# Fitting a minibinder to an Arm DNA-binding domain

A surface that mixes aromatic rings with charged groups poses a double problem: a partner must cover the nonpolar patches while accommodating the charges and polar backbone beside them. The site studied here, on an Arm DNA-binding domain-containing protein from Burkholderia, spread such groups over several strands, a loop and a short helix. No experiments were involved; all structures and binding effects were computational predictions.

Target sequence: MLGVLTVRQIEAARATGKRYFLSDGRGLFLRVGSAGGKTWFVRISINRKQRDKPLSKAWARSTTDAELSLEDARTAATTIRSQARDGVDYPESKKRER

Starting binder, a helical protein of 79 residues: SDNDDANLSPATFDLYMYYGRAVMAIPALRARRAAGLSVARARREHLRALRDFERRLARVPEMRREKAEFRRRSLRVLA

Computed backbone of the complex, before any changes:
């Protein structure tokens, strides 16, 4: 199933003074900070332990070096979750980049 | 503070997720009602999310103000 978030929903998400997360499905989340900043998170499971990790990339309509679009964030989450299934922690995989 | 997100327990992360679900339901319900669209499913989903959030809030007391705000806002939207 494709993700459930839309660009319209992401753009409508407002600051509330407390952080919150919006789920896209398949382990991808958007963090909305207390001041409204929007960054991507992924949920992974390693040895039955759930871990929620930042992608260290902000939301944007178009992908740049520091930002990911919704579509590209979904692709990144799929890759990271596949690596975690093989027992690879996302931070270690990022450090060992090819 | 943003750095602490990488160390959130799953339960705390889920609480912020349930809070986010409740936050986003309010403007969506308003927009659908203003457009004359059916809101029955969206109302049921919002009430379910609000109940789930309220149940979990007992574990994280610092979010009590958010509960009261959501309850007041939800009643206004649902009326």

Every mutation was made in the binder, and each mutant was built from and compared with the best design so far, the incumbent.

## Tyr16Val

For Tyr16Val, the predicted outcome was a large loss of affinity. Tyr16, in the binder's second helix, had lain against target Arg19 and Phe21 and shared a backbone hydrogen bond with Phe21. The mutant could not be placed reliably on the target. Valine, short and a poor helix former, probably could not replace the broad ring. The starting design remained the incumbent.

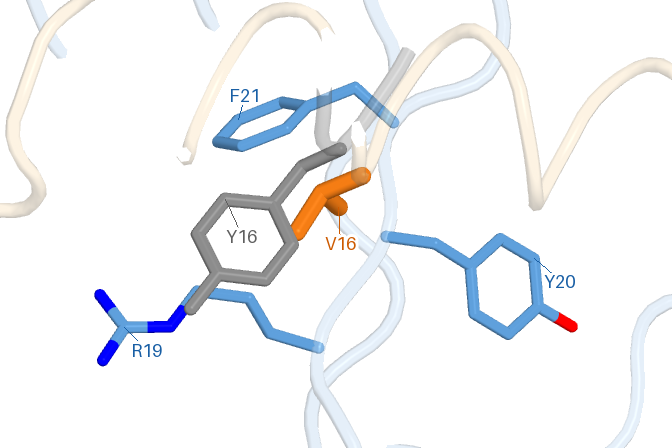
Tyr16Val overlaid on the earlier pose near target Arg19, Tyr20 and Phe21, with the old side chain gray, the new one orange and target residues blue. Each close-up shows one of several predicted models, with close polar atoms joined by dashes; the description keeps to bonds found in a majority of the models.

## Met17Arg and Arg30Glu

The affinity of the Met17Arg/Arg30Glu mutant was estimated to be higher than the incumbent's. In the second helix, Met17 had touched target Ser23 and Phe29; arginine kept only Phe29 and brought its charge near target Arg43. Position 30 made no stable contact before or after, while binder Met63 reached target Lys18. These contacts did not readily explain the gain, and neither mutation could be credited alone. Both were carried forward.

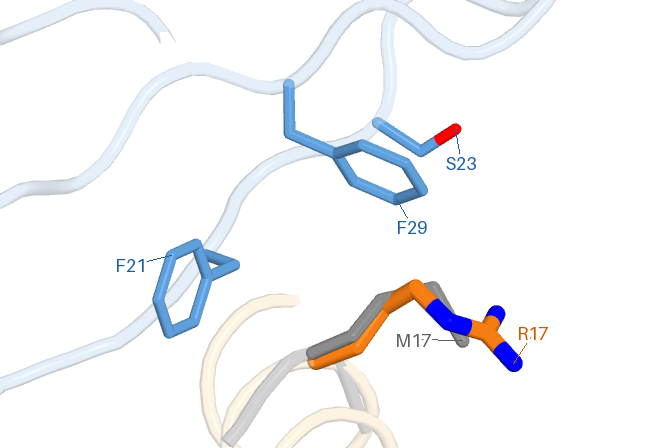
Met17Arg near target Phe21, Ser23 and Phe29.

## Lys67Phe

Relative to the incumbent, Lys67Phe strengthened the predicted association. Lys67, in the fourth helix, had had no lasting partner, whereas phenylalanine rested against target Lys18. Binder Glu66 gained a backbone hydrogen bond to that lysine, and Met63 lost touch with it. A neutral ring plausibly suited the lysine's hydrocarbon stem better than another positive charge did. This mutant became the incumbent.

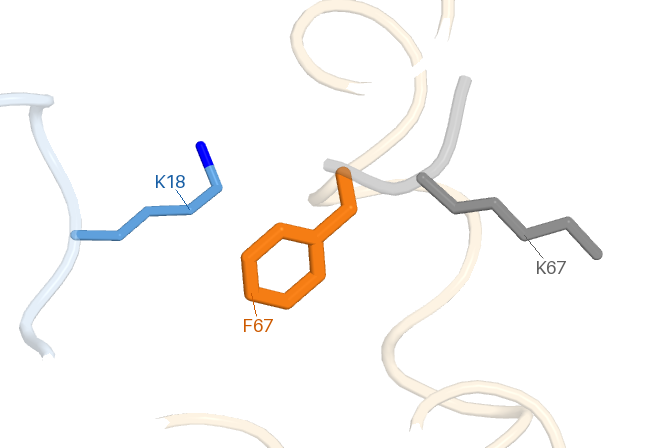
Lys67Phe beside target Lys18, with the old binder overlaid on the new pose.

## Pro27Phe

Here Pro27Phe raised predicted binding. Proline, in the second helix, had not engaged the target, but phenylalanine reached target Ala13 and Arg14 in the loop. Binder Met24 picked up target Ala12, while Glu66 stopped packing against Lys18. The gain probably came from covering more surface, perhaps helped by removing a proline from a helix. The mutation was kept.

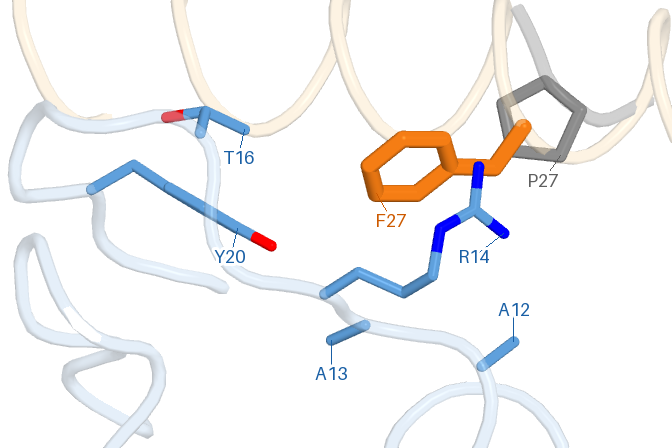
Pro27Phe near target Ala12, Ala13, Arg14, Thr16 and Tyr20.

## Glu30Lys

No appreciable effect on affinity was expected from Glu30Lys. By this stage binder Glu30 had formed a salt bridge with target Arg14, and lysine replaced it with no stable contact. The ion pair was apparently worth little, as often happens where water competes for both charges. Glu30 stayed.

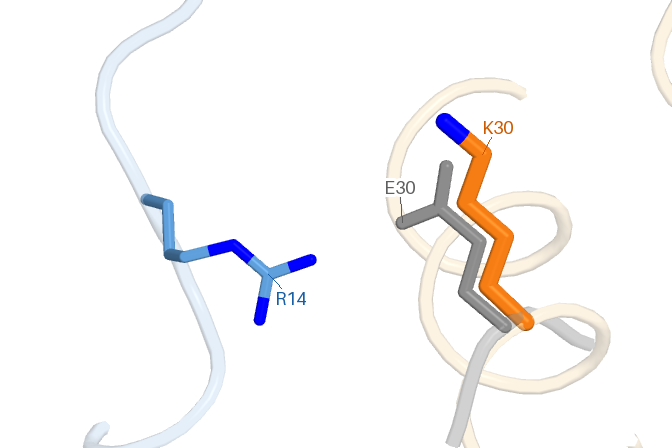
Glu30Lys beside target Arg14.

## Leu8Ala

The computed outcome of Leu8Ala was a loss of affinity. From the loop between the first two helices, Leu8 had leaned on target Phe21. Alanine fell short, presumably leaving part of that ring uncovered. Leucine was retained.

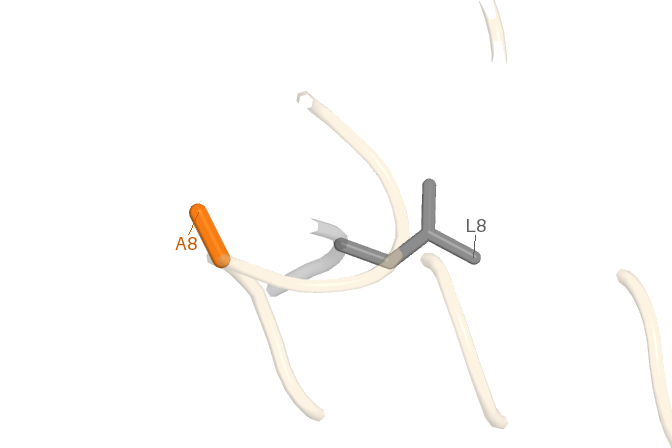
Leu8Ala, with the old binder overlaid on the new pose and no target residue near enough to draw.

## Met24Asn

The Met24Asn mutant's affinity was estimated to be far below the incumbent's. Met24, in the second helix, had nestled among target Gln9, Ala12, Ala13 and Leu22, whereas asparagine only grazed Gln9 and Leu22. A short polar amide seemed ill suited to a largely nonpolar patch that flexible methionine could fill. The mutant was discarded.

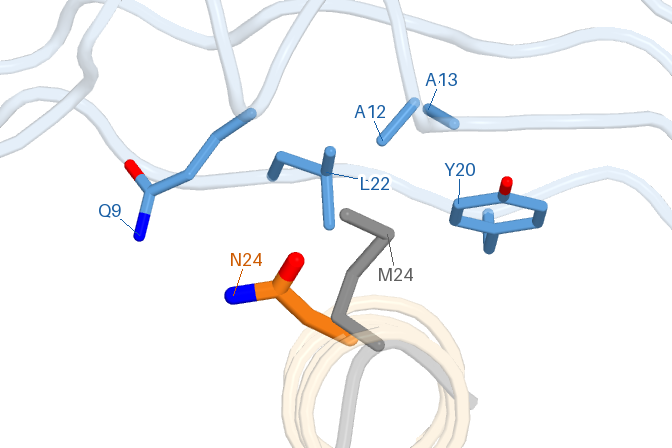
Met24Asn among target Gln9, Ala12, Ala13, Tyr20 and Leu22.

## Phe13Glu and Tyr19Asp

Together, Phe13Glu and Tyr19Asp greatly weakened the modelled association. In the second helix, Phe13 had contacted target Phe21, Phe29 and Arg43, while Tyr19 had lain along target Lys18 and Tyr20 and hydrogen-bonded to Thr16. No dependable pose emerged for the mutant. Nearby positive charges apparently could not compensate for exchanging two rings for acids, though the blame could not be divided. Neither mutation was kept.

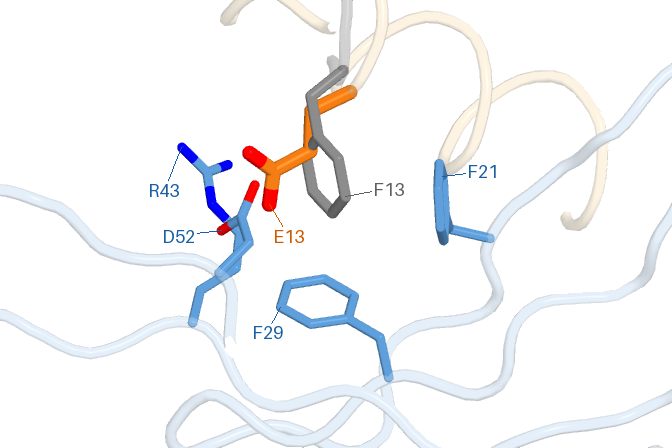
Phe13Glu overlaid on the earlier pose near target Phe21, Phe29, Arg43 and Asp52.

## Phe13Arg and Phe27Val

Here Phe13Arg with Phe27Val lowered predicted binding. Arg13 gave up the aromatic contacts for a salt bridge with target Asp52 and a hydrogen bond to the backbone of Gln50. Both it and binder Arg17 sat near the like charge of target Arg43. Val27 still touched target Arg14 but missed Ala13. Lost packing at either position, or repulsion, could have outweighed the new polar bonds. The incumbent stood.

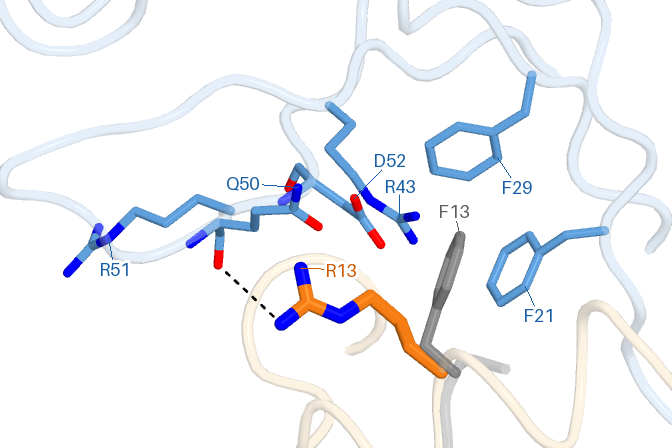
Phe13Arg near target Phe21, Phe29, Arg43, Gln50 and Asp52.

## Phe13Asn

The expected effect of Phe13Asn on affinity was detrimental. Asparagine still touched target Phe21 and hydrogen-bonded to Asp52, but lost Phe29 and Arg43. Binder Asp5 left target Phe21, while Arg17 came against that ring and close to the charge of Arg43. This single mutation suggested that nonpolar bulk at position 13 mattered more than an added polar bond, consistent with the glutamate and arginine mutants. Phe13 was retained.

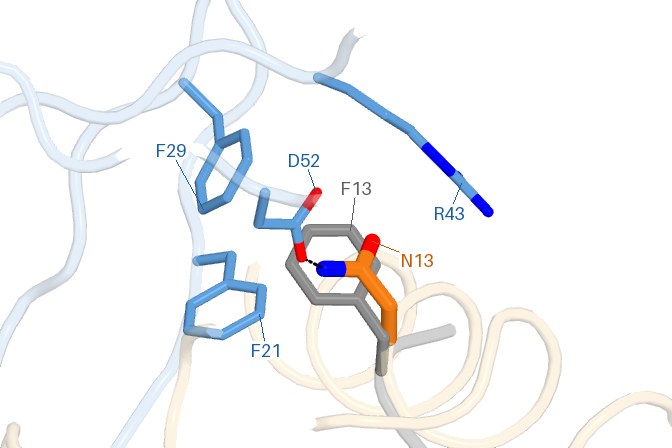
Phe13Asn near target Phe21, Phe29, Arg43 and Asp52.

## Phe27Val and Glu66Val

For Phe27Val with Glu66Val, the prediction was a large loss of affinity. Val27 again kept target Arg14 and lost Ala13. Val66 preserved the backbone hydrogen bond to target Lys18 and also packed against it, and binder Tyr16 gained target Tyr20. These modest shifts did not account for so steep a fall. Two β-branched residues may have strained their helices, and a negative charge near Lys18 was gone. Both mutations were dropped.

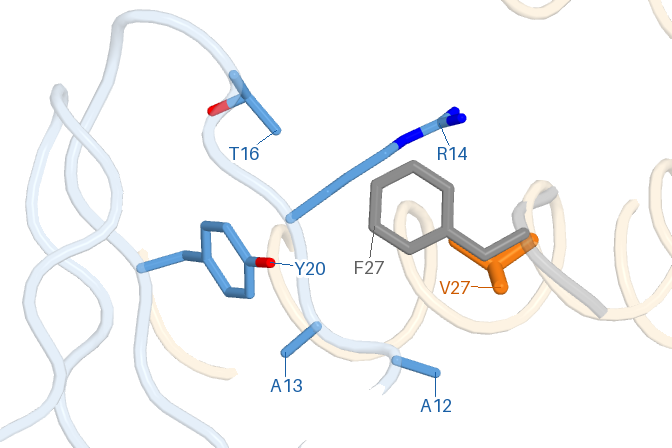
Phe27Val near target Ala12, Ala13, Arg14, Thr16 and Tyr20.

## Ala35Arg and Arg59Lys

The Ala35Arg/Arg59Lys mutant's estimated affinity was close to the incumbent's. These positions, in the second and third helices, had no stable target contacts in either form, which probably explained their tolerance. The incumbent was unchanged.

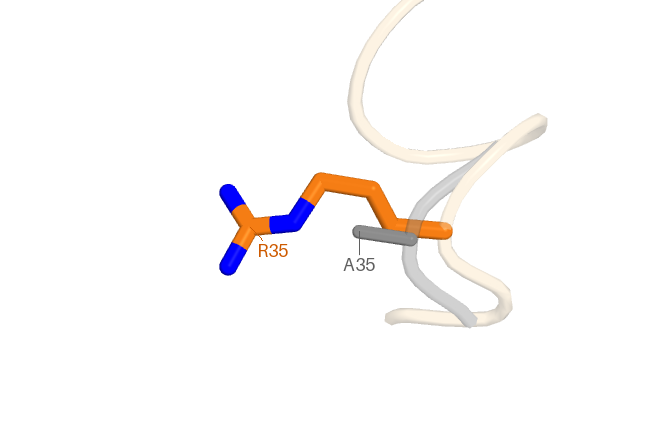
Ala35Arg, with no target residue near enough to draw.

## Leu37Glu

Relative to the incumbent, Leu37Glu scarcely altered the predicted association. Neither side chain engaged the target from this binder loop, so the new charge presumably found nothing there to pair with. It was not adopted.

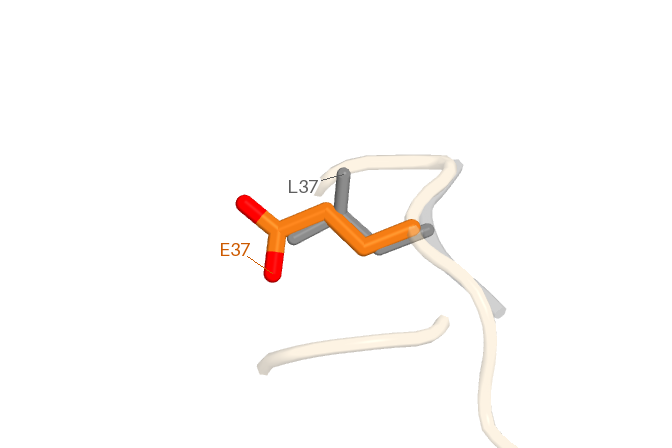
Leu37Glu, with no target residue close enough to show.

## Glu66Leu and Phe67Trp

Here Glu66Leu with Phe67Trp reduced computed binding. Position 66 kept its backbone hydrogen bond to target Lys18, and tryptophan lay against that lysine as phenylalanine had, so the contacts left the loss unexplained. Both mutants lacking Glu66 had fared worse, hinting that its charge helped, but each carried a second mutation. Glu66 and Phe67 stayed.

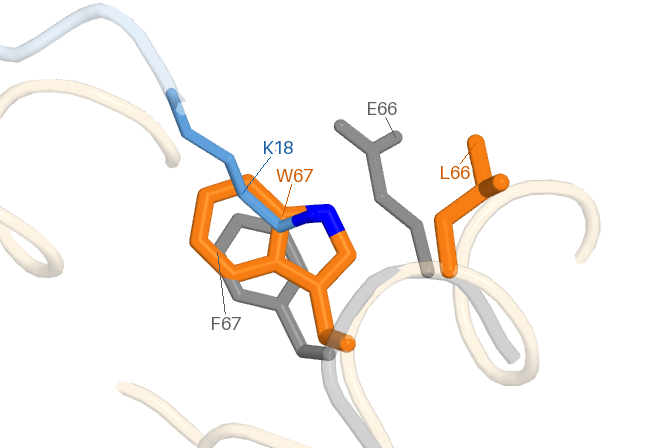
Glu66Leu and Phe67Trp beside target Lys18.

## Tyr16Lys and Tyr19Phe

The predicted effect of Tyr16Lys with Tyr19Phe was strongly detrimental. Lys16 still touched target Phe21, but placed a positive charge beside target Arg19, where the ring had rested. Phe19 kept target Lys18 and Tyr20 but lacked the hydroxyl to bond with Thr16. Binder Glu66 traded its hydrogen bond to Lys18 for packing, and binder Asp5 and Phe13 gained packing on target Arg19 and Asp52, respectively. The result echoed Tyr16Val, although the missing hydroxyl at position 19 might also have mattered. Both tyrosines were retained.

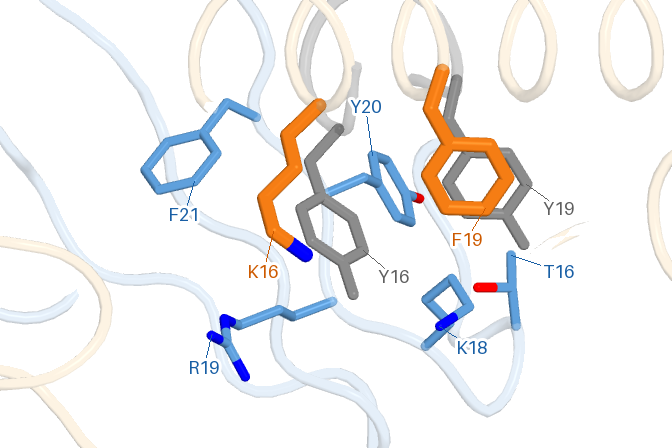
Tyr16Lys and Tyr19Phe near target Thr16, Lys18, Arg19, Tyr20 and Phe21.

## Pro10Met

For Pro10Met, the predicted outcome was essentially unchanged affinity. Pro10, early in the second helix, had only brushed target Arg43, whereas methionine reached target Gln50. Contact with this polar, peripheral residue apparently added little, and proline stayed.

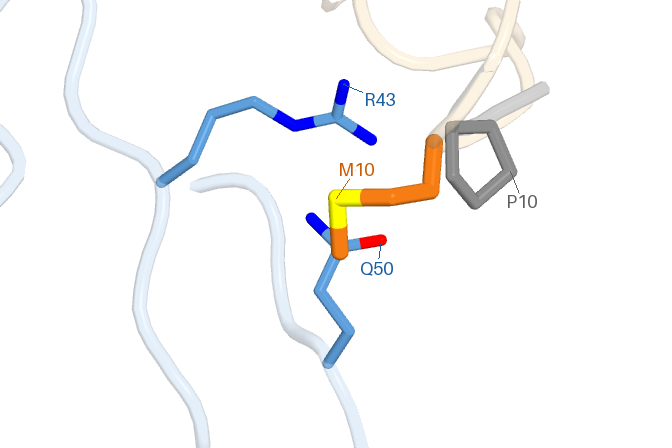
Pro10Met near target Arg43 and Gln50.

## Pro10Gln and Gly20Trp

The affinity of the Pro10Gln/Gly20Trp mutant was estimated to be much lower than the incumbent's. Pro10 had skimmed target Arg43, and Gly20, in the same helix, had lightly touched the target strand at Tyr20, Phe21 and Leu22. The mutant had no trustworthy pose. Since position 10 had tolerated methionine, the likelier cause was tryptophan crowding the strand, though it was never tried alone. Neither mutation was kept.

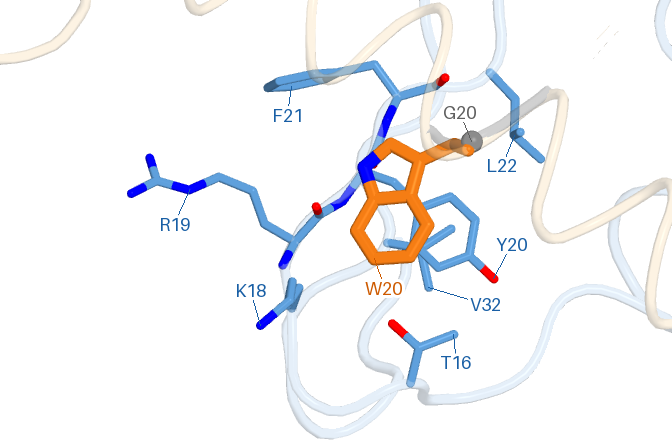
Gly20Trp overlaid on the earlier pose near target Tyr20, Phe21, Leu22 and their neighbors.

## What the predictions favored

The best design carried Met17Arg, Pro27Phe, Arg30Glu and Lys67Phe. Its interface was modelled with confidence, and its predicted binding far exceeded that of the starting design.

Final sequence: SDNDDANLSPATFDLYRYYGRAVMAIFALEARRAAGLSVARARREHLRALRDFERRLARVPEMRREFAEFRRRSLRVLA

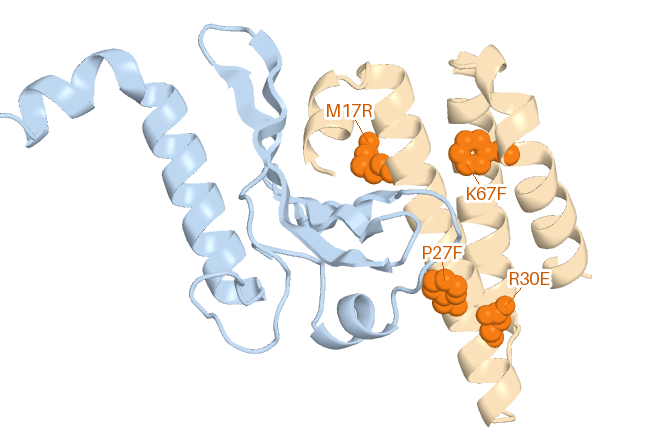
The final complex, with the target pale blue, the binder pale orange and side chains that differ from the start shown as orange spheres.

The predictions favored broad nonpolar cover of the target's strands: binder Leu8, Phe13 and Tyr16 around target Phe21, with Phe13 also reaching Phe29. They favored a long hydrophobic side chain at binder position 24, against target Ala12, Ala13 and Leu22, and phenylalanines at 27 and 67, against the loop bearing target Arg14 and Lys18. Binder Tyr19, Glu66 and a small residue at 20 appeared worth preserving, on evidence from double mutants only. Binder Asp5, paired with target Arg19 and Arg31, and Val23, against target Thr16 and Tyr20, were never varied, and the benefit of Arg17 was never isolated.

Binder positions 10, 30, 35, 37 and 59 tolerated the substitutions that probed them without any other interface change. The changes to avoid were shortening the central hydrophobic side chains, trading their packing for polar bonds and, probably, adding bulk where the binder's helix ran closest to the target's strand.